Substitutions in a minibinder against Pseudomonas aeruginosa YbeY

The target was the endoribonuclease YbeY from Pseudomonas aeruginosa: MPLELDLQVASAAPDLPSEAQFRAWCELALRQRPESELTIRLVDEAEGLELNSTYRHKDYATNVLSFPADVPDELLDIPLLGDLVICAPVVAREALEQRKPLQAHWAHLVIHGCLHLLGYDHIDDAEAEEMETLERELLAELGHPDPYACDDEEPPSKEK

The starting minibinder was: RPRIERDPEEERIYAALVAIAREMVEEVERSGASAEEKRRLRHEVARALHHALLEYYGSPVYV

Predicted structure:
Amino acid sequence: MPLELDLQVASAAPDLPSEAQFRAWCELALRQRPESELTIRLVDEAEGLELNSTYRHKDYATNVLSFPADVPDELLDIPLLGDLVICAPVVAREALEQRKPLQAHWAHLVIHGCLHLLGYDHIDDAEAEEMETLERELLAELGHPDPYACDDEEPPSKEK
Amino acid sequence: RPRIERDPEEERIYAALVAIAREMVEEVERSGASAEEKRRLRHEVARALHHALLEYYGSPVYV
């Protein structure tokens, strides 16, 4: 079994991706991993704010939060990667503000979150370049444009 | 897997929580439950450990 995805839809936002789309994006990002499990929880701004406040001490909802699991593998039949919590209204607003197709922005953020669960990060410039290069490659396989093409000409996202 | 760094006290608490989870898994294995139910129960123990670690440390989260 290549991927055990637990999709929890706790958002009333319109135009959410299908479970099949979430699965395809995760399978692409995790393609070089053995069979794994992860949870994706879709939330509205109230829960997104609560989680970002609790775990990052920020007073706003962010687009995606990645919670890696640190459970020893010997306790598990299938590795548990962790959770992604995605605030659907924030994703939609960012897609409009950045003039990106909504589906491309969803795909990018899901792949981005999965890469964090795998241990990629963007704290320093070298790590950021490696992670962003991989994101661009995976999105191109899906037929989506470079998500970072307008960084110099557009308002930056708050944290990404 | 992301690298999670812990100071010595945090490492002791991590080890204690893991030891509790191991004991719970051993209890599941000793139960009379079916193989499928044992697998489900082990998975629930692993999820509980994950959530306990998140609540205790509060910091290994990425955006």
């Amino acid at each position: 079994m290549p991927l055990e995805l637990d999709l929890q839809v706790a958002s009333a936002a319109p135009d959410l991706p299908s479970e099949a789309q979430f699965r395809a994006w995760c399978e692409l990002a995790l393609r070089q991993r053995p069979e794994s499990e992860l949870t994706i929880r879709l939330v509205d701004e109230a829960e997104g704010l609560e989680l970002n406040s609790t775990y990052r001490h920020k007073d706003y909802a962010t687009n995606v939060l990645s919670f890696p699991a640190d459970v020893p593998d010997e306790l598990l039949d299938i590795p548990l990667l962790g959770d992604l919590v995605i605030c659907a209204p924030v994703v939609a607003r960012e897609a409009l503000e950045q003039r990106k197709p909504l589906q491309a922005h969803w795909a990018h953020l899901v792949i981005h979150g999965c890469l964090h669960l795998l241990g990629y990060d963007h704290i320093d410039d070298a790590e950021a370049e490696e992670m962003e290069t991989l994101e661009r490659e995976l999105l191109a396989e899906l037929g989506h444009p470079d998500p970072y093409a307008c960084d110099d000409e557009e308002p930056p996202s708050k944290e990404k | 897997r992301p690298r999670i760094e812990r100071d010595p006290e945090e490492e002791r608490i991590y080890a204690a929580l893991v030891a509790i989870a191991r004991e719970m898994v051993e209890e599941v294995e000793r139960s009379g439950a079916s193989a499928e139910e044992k697998r489900r129960l082990r998975h629930e123990v692993a999820r509980a450990l994950h959530h306990a670690l998140l609540e205790y440390y509060g910091s290994p989260v990425y955006v």

All structures and effects described here were predicted rather than measured, and real binding may differ.

The first variant, p.Tyr62Gln/p.Val63Thr, had a neutral predicted effect. In the binder's C-terminal tail, Tyr62 had paired its backbone with target Ser66 and rested against Pro68, His116 and Asp121. Glutamine instead met target His116 and His122, while Thr63 kept a backbone hydrogen bond only to His122. New contacts from binder Pro60 may have offset the losses. The starting design remained the current lead.

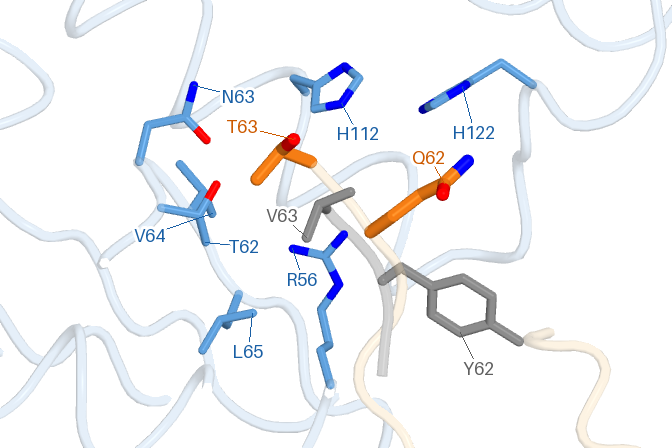
The p.Tyr62Gln/p.Val63Thr site, with old side chains gray, new ones orange and target residues blue, including Arg56, His112 and His122. Each close-up shows one of several predicted models, with close polar atoms joined by dashes; the text follows the consensus of the predictions, so the two can differ.

For p.Arg6Tyr/p.Leu49Met, the predicted effect was negative. In the binder's N-terminal loop, tyrosine replaced a salt bridge to target Asp70 with a hydrogen bond. Methionine, in the second helix, kept leucine's contact with target Val71 and also reached Pro72. Losing the charge pair plausibly outweighed the extra packing, although neither substitution was tested alone.

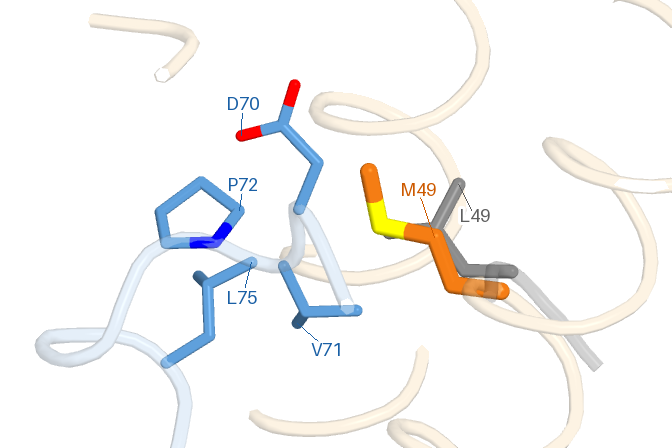
The p.Leu49Met substitution beside target Asp70, Val71 and Pro72.

In the second helix, p.His43Arg/p.His50Phe also had a negative predicted effect. Arg43 turned a hydrogen bond with target Glu37 into a salt bridge. Phe50 spread across the target surface around Phe67, Pro68 and Gly82 but could not replace histidine's hydrogen bond to Asp83, and binder Leu54 lost touch with target Phe67. These mixed changes did not single out a cause.

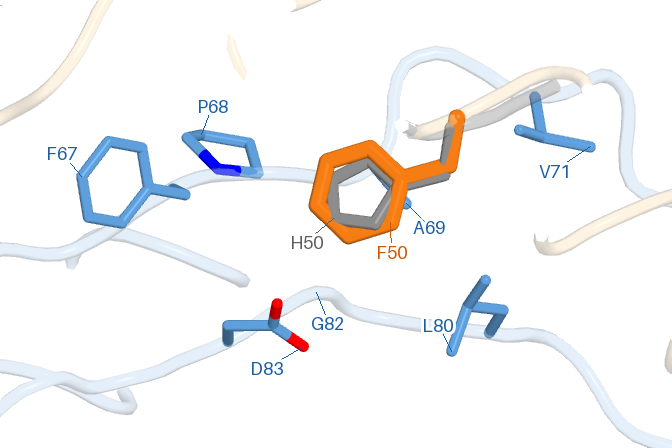
The p.His50Phe substitution among target Phe67, Ala69, Leu80 and Asp83.

The predicted effect of p.Arg42Lys was slightly positive, and this variant became the current lead. Both side chains reached from the second helix to form a salt bridge with target Asp77. The charge pairing was thus preserved, and the contacts did not explain lysine's small advantage.

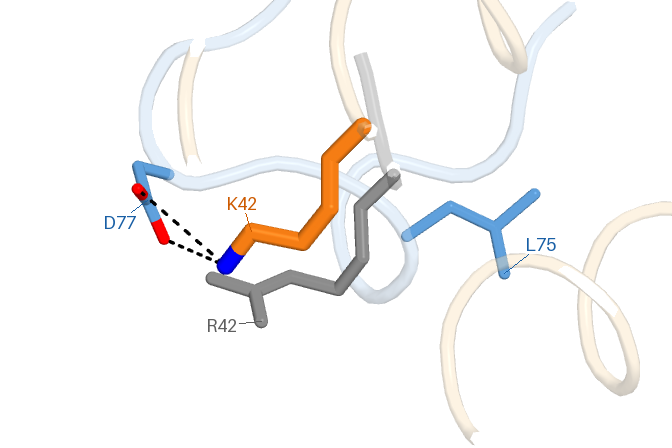
The p.Arg42Lys substitution near target Leu75 and Asp77.

Built on that lead, p.Ala46Gly/p.His50Phe/p.Leu53Phe gave a negative predicted effect. Ala46 had rested on target Leu76, which glycine only grazed. Phe50 again exchanged the hydrogen bond to target Asp83 for broader packing, and Phe53 reached target Val71 as well as Asp70. Binder Tyr14 lost its hydrogen bond to the Asp70 backbone, suggesting that remodelling the second helix disturbed its neighbour.

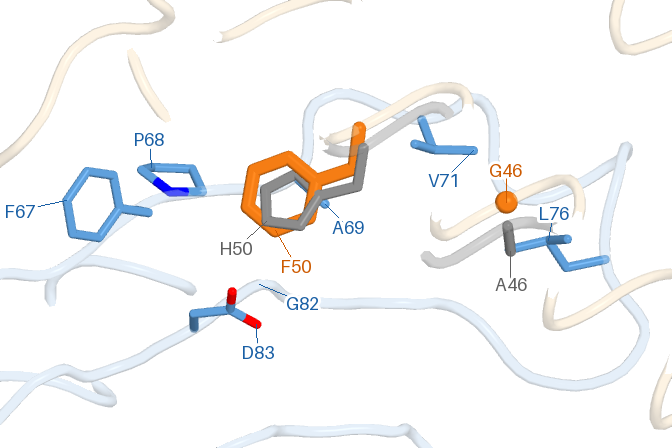
The p.Ala46Gly/p.His50Phe substitutions with target Phe67, Leu76 and Asp83.

With p.Pro2Arg/p.His50Phe, the predicted effect was again negative. Pro2 had lain against target Pro68 and Gly119, whereas arginine made a backbone hydrogen bond with Gly119 and a salt bridge with Glu127. Meanwhile, binder Arg1 lost its bonds to target Asp73 and Leu118, and position 50 lost its bond to target Asp83. The new interactions apparently did not repay those losses.

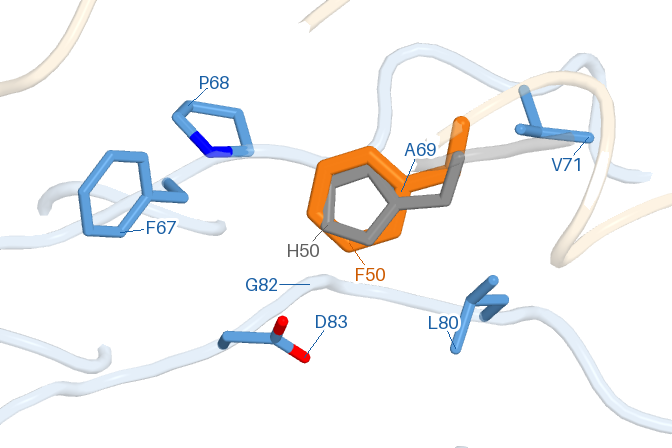
The p.His50Phe substitution with target Pro68, Ala69, Gly82 and Asp83.

The first-helix substitution p.Ala15Gln was predicted to be neutral and was not kept. Neither alanine nor glutamine made a lasting contact with the target, so the longer polar side chain presumably had little to offer here.

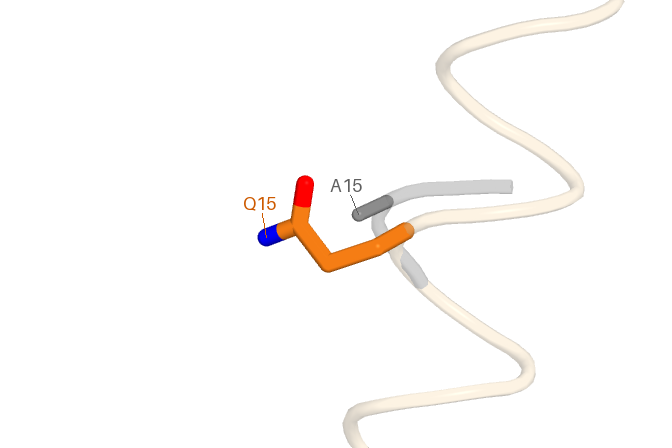
The p.Ala15Gln substitution, with no target residue close enough to be drawn.

The variant p.His50Met/p.Leu53Tyr/p.Leu54Trp had a strongly negative predicted effect. Methionine touched target Ala69 and Val71 but gave up histidine's contacts with Phe67, Leu80 and Asp83. Tyr53 lost leucine's contact with target Asp70, while Trp54 reached target Tyr55 in addition to Phe67. This face of the second helix may have accommodated the added bulk poorly, though the individual contributions could not be separated.

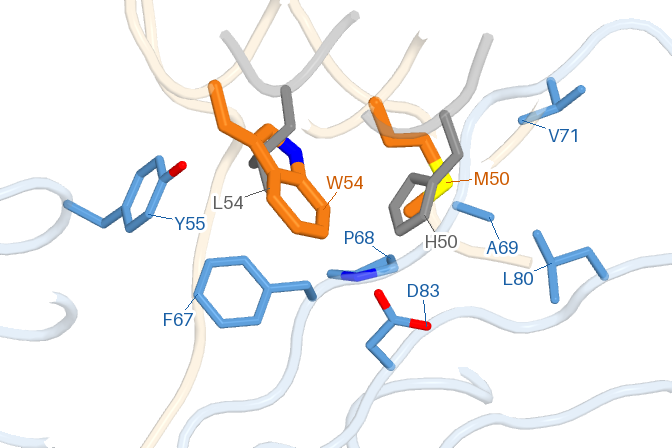
The p.His50Met/p.Leu54Trp substitutions with target Tyr55, Phe67, Ala69 and Asp83.

On its own, p.His50Phe had a neutral predicted effect, leaving the current lead unchanged. The phenyl ring gained target Pro68 and Gly82 while losing Leu80 and the hydrogen bond to Asp83. Wider nonpolar contact seemed to balance the lost polar bond, which suggested that the earlier setbacks with Phe50 depended on the substitutions accompanying it.

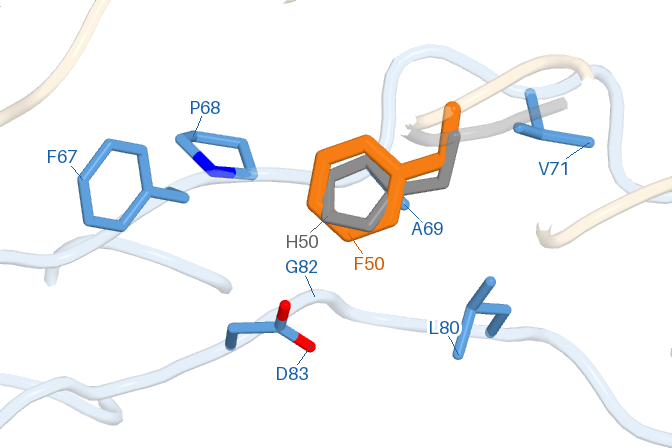
The p.His50Phe substitution beside target Phe67, Pro68, Gly82 and Asp83.

For p.His43Arg/p.Tyr57Gly, the predicted effect was positive, and both substitutions joined Lys42 in the current lead. Arg43 formed a salt bridge with target Glu37 where histidine had made a hydrogen bond. Position 57, in the loop after the second helix, had no persistent target contact before or after. Better charge pairing or a more flexible link to the tail could have helped, but neither was isolated, and Arg43 had fared poorly alongside Phe50.

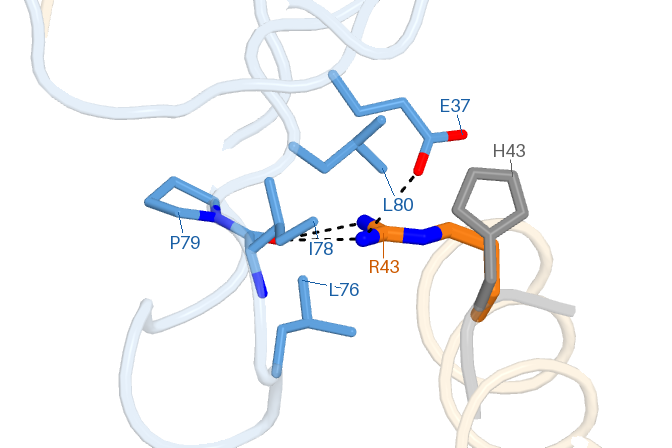
The p.His43Arg substitution near target Glu37, Leu76 and Leu80.

At the C-terminus, p.Val63Arg was neutral in the prediction and was not carried forward. Arginine added a hydrogen bond to target Thr62, but lost valine's contacts with Ser157 and Glu159 and brought its positive charge near Lys158. The backbone hydrogen bonds to target His112, His116 and His122 survived, perhaps making the side chain a secondary matter.

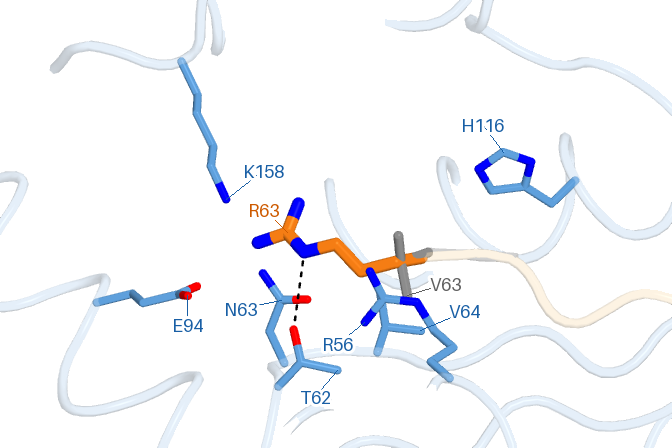
The p.Val63Arg substitution with target Arg56, Thr62, His116 and Lys158.

The predicted effect of p.Pro2Arg/p.His50Phe/p.Val63Asn was likewise neutral. Arg2 traded proline's packing for bonds to target Gly119 and Glu127, and Phe50 packed broadly without bonding to target Asp83. The binder's new asparagine added hydrogen bonds to target Thr62, Asn63 and Val64. Against these gains, binder Arg1 lost its salt bridge to target Asp73, and binder Tyr14 its hydrogen bond to target Asp70. The current lead stood.

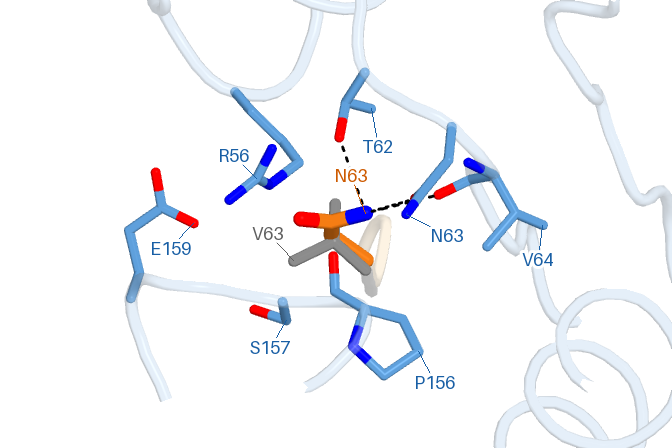
The p.Val63Asn substitution among target Arg56, Thr62, Asn63 and Val64.

Combining p.Glu5Pro/p.Ala15Glu/p.His50Phe made no appreciable predicted difference, and the variant was set aside. Binder positions 5 and 15 had no stable hold on the target with either the old or the new residues. Phe50 made its familiar exchange of a hydrogen bond for packing, consistent with its neutral result alone.

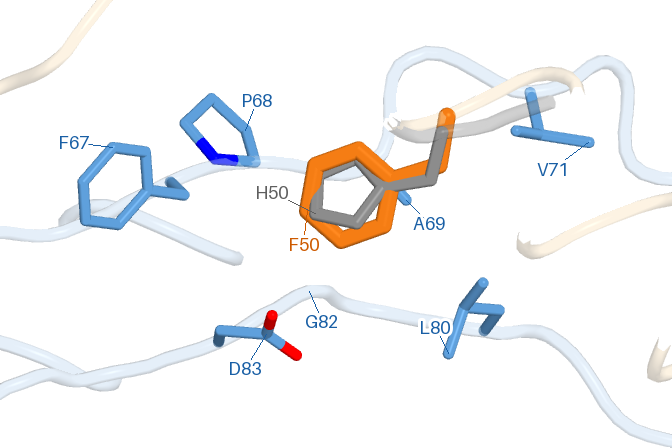
The p.His50Phe substitution near target Phe67, Ala69 and Asp83.

In the N-terminal loop, p.Pro2Arg/p.Ile4Val had a negative predicted effect. The binder shifted on the target, and Arg2 left proline's site to pair with target Asp121, close to the like charge of target Arg56. The shorter Val4 lost isoleucine's contact with target Asp70, and binder Arg6 lost its salt bridge to that residue. A loosened hold around Asp70 was a plausible cause.

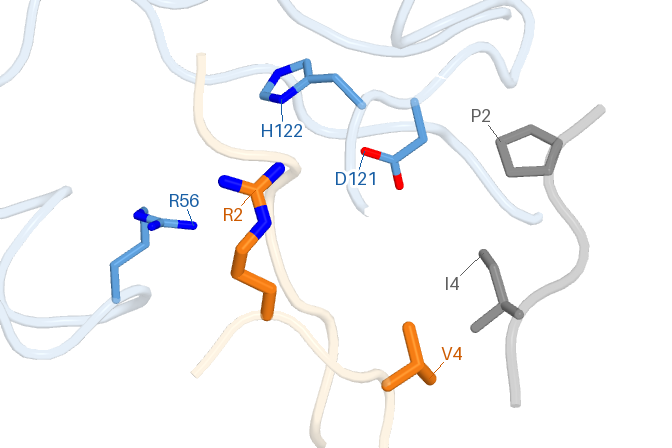
The p.Pro2Arg/p.Ile4Val substitutions, with the old binder laid onto the new pose, near target Arg56, Asp121 and His122.

The variant p.Pro2Arg/p.Ala46Gly/p.Ser59Leu had a positive predicted effect and became the current lead. The substituted residues themselves did little at the interface. Arg2 kept only target Gly119 from proline's contacts, Gly46 merely brushed target Leu76, and position 59 stayed at the margin near target Asp70. Binder Arg1, however, exchanged its salt bridge with target Asp73 for one with Glu130 and settled against Gly119 and Tyr120. That rearrangement may have supplied the gain, but no single substitution could be credited.

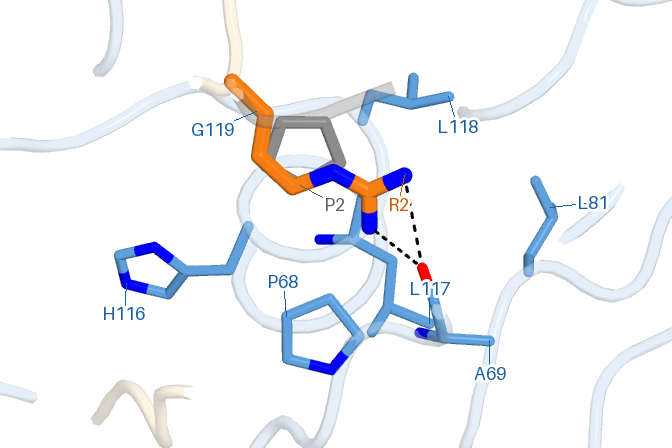
The p.Pro2Arg substitution with target Pro68, Leu117, Leu118 and Gly119.

Against this new lead, the predicted effect of p.Val18Trp was strongly negative. Valine in the first helix had sat against target Pro72, and tryptophan reached Leu75 as well. Yet binder Arg1 lost its contacts with target Gly119, Tyr120 and Glu130. The large ring may have altered how the binder was seated, with a cost well away from the substitution.

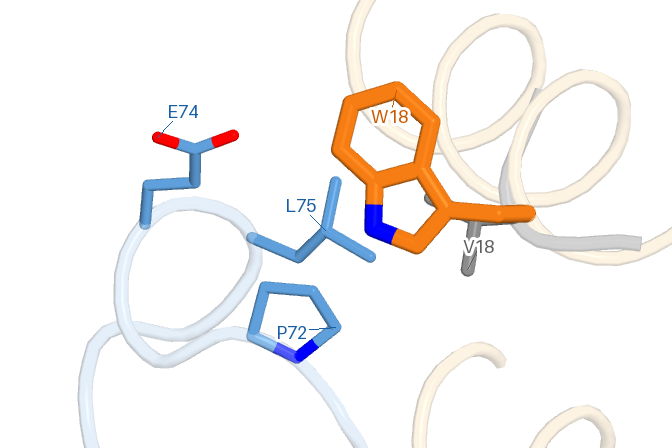
The p.Val18Trp substitution beside target Pro72, Glu74 and Leu75.

One helical turn along, p.Arg22Val had a neutral predicted effect and was not retained. Arginine in the current lead simply leaned on target Leu75, and valine did the same. Nonpolar contact therefore seemed sufficient here, with no evident need for the charge.

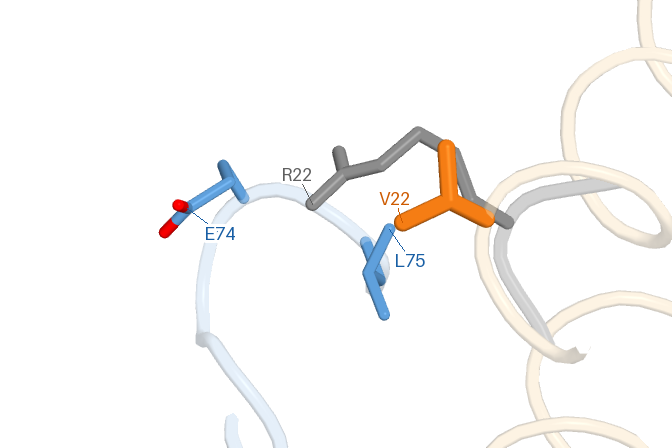
The p.Arg22Val substitution near target Glu74 and Leu75.

For p.Leu54Val in the second helix, the prediction was also neutral, so leucine stayed. Valine preserved the contact with target Phe67 and touched Tyr55 too. This aromatic patch appeared to accept either branched hydrophobic side chain.

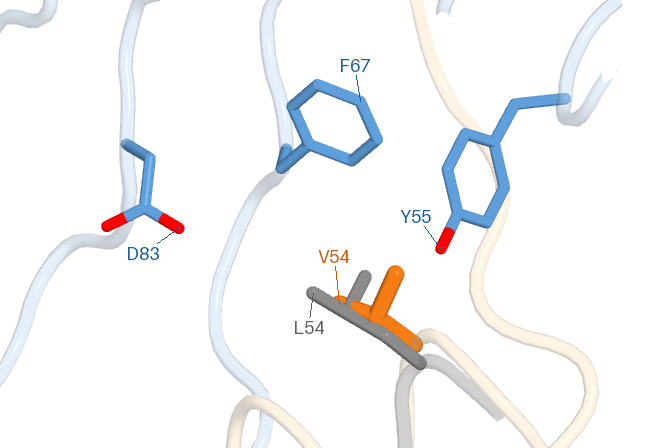
The p.Leu54Val substitution with target Tyr55, Phe67 and Asp83.

The pair p.Lys42Leu/p.His50Val produced a strongly negative predicted effect. Leu42 lay against target Leu76 instead of forming a salt bridge with Asp77, and Val50 kept target Ala69 and Leu80 but lost the hydrogen bond to Asp83. The binder shifted, and its Arg1 parted from target Glu130. Removing both polar links probably left the second helix less well positioned.

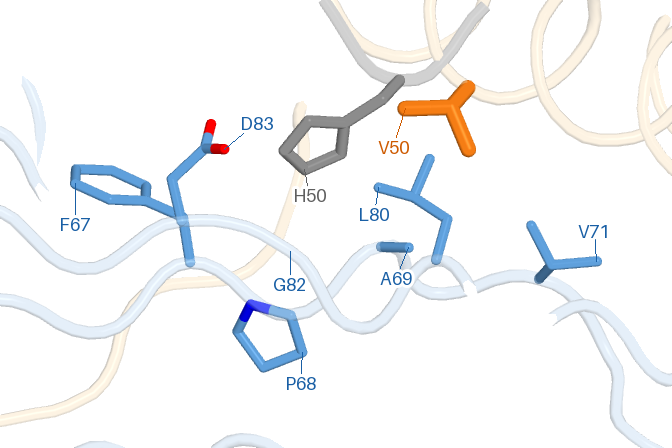
The p.His50Val substitution among target Ala69, Leu80 and Asp83.

The best design overall carried p.Pro2Arg/p.Arg42Lys/p.His43Arg/p.Ala46Gly/p.Tyr57Gly/p.Ser59Leu. Its interface was confidently modelled, and the predicted effect relative to the start was strongly positive.

Its sequence was: RRRIERDPEEERIYAALVAIAREMVEEVERSGASAEEKRRLKREVGRALHHALLEYGGLPVYV

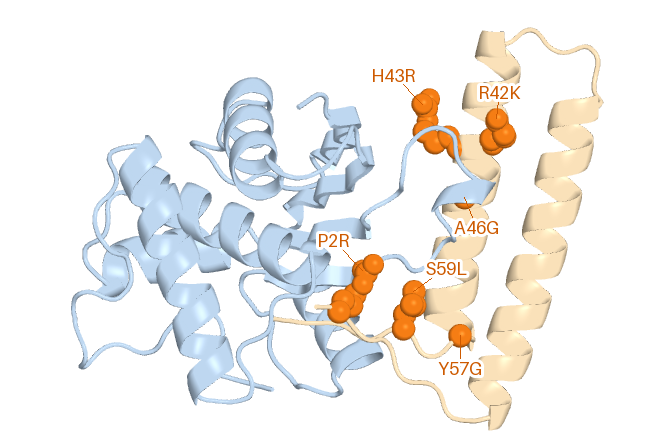
The whole final complex, with the target pale blue, the binder pale orange and side chains that differ from the start as orange spheres.

Against YbeY, the predictions favored a binder whose second helix presented positive charges to the target's acidic surface: Lys42 to Asp77, Arg43 beside Glu37, and Arg47 to Asp6 and Glu37. Binder position 50 suited a ring, either histidine bonded to target Asp83 or, in some combinations, phenylalanine. Moderately sized hydrophobic residues at binder positions 18, 49 and 54 covered target Pro72, Val71 and Phe67, respectively.

Both ends of the chain also carried the modelled interface. Binder Ile4, Arg6 and Tyr14 gathered around target Asp70, and binder Arg1 paired with target Glu130. In the tail, Val61 supplied hydrophobic packing, while the backbones of residues 62 and 63 bonded to target Ser66 and to His112, His116 and His122. Binder positions 15, 22 and 63 tolerated quite different side chains.

The predictions disfavored tryptophan at binder position 18, along with combinations that put large aromatics at 53 and 54, weakened the hold on target Asp70, or stripped the polar groups from 42 and 50 together. They tended to favor designs that preserved this spread of polar anchors over those that simply added local contact.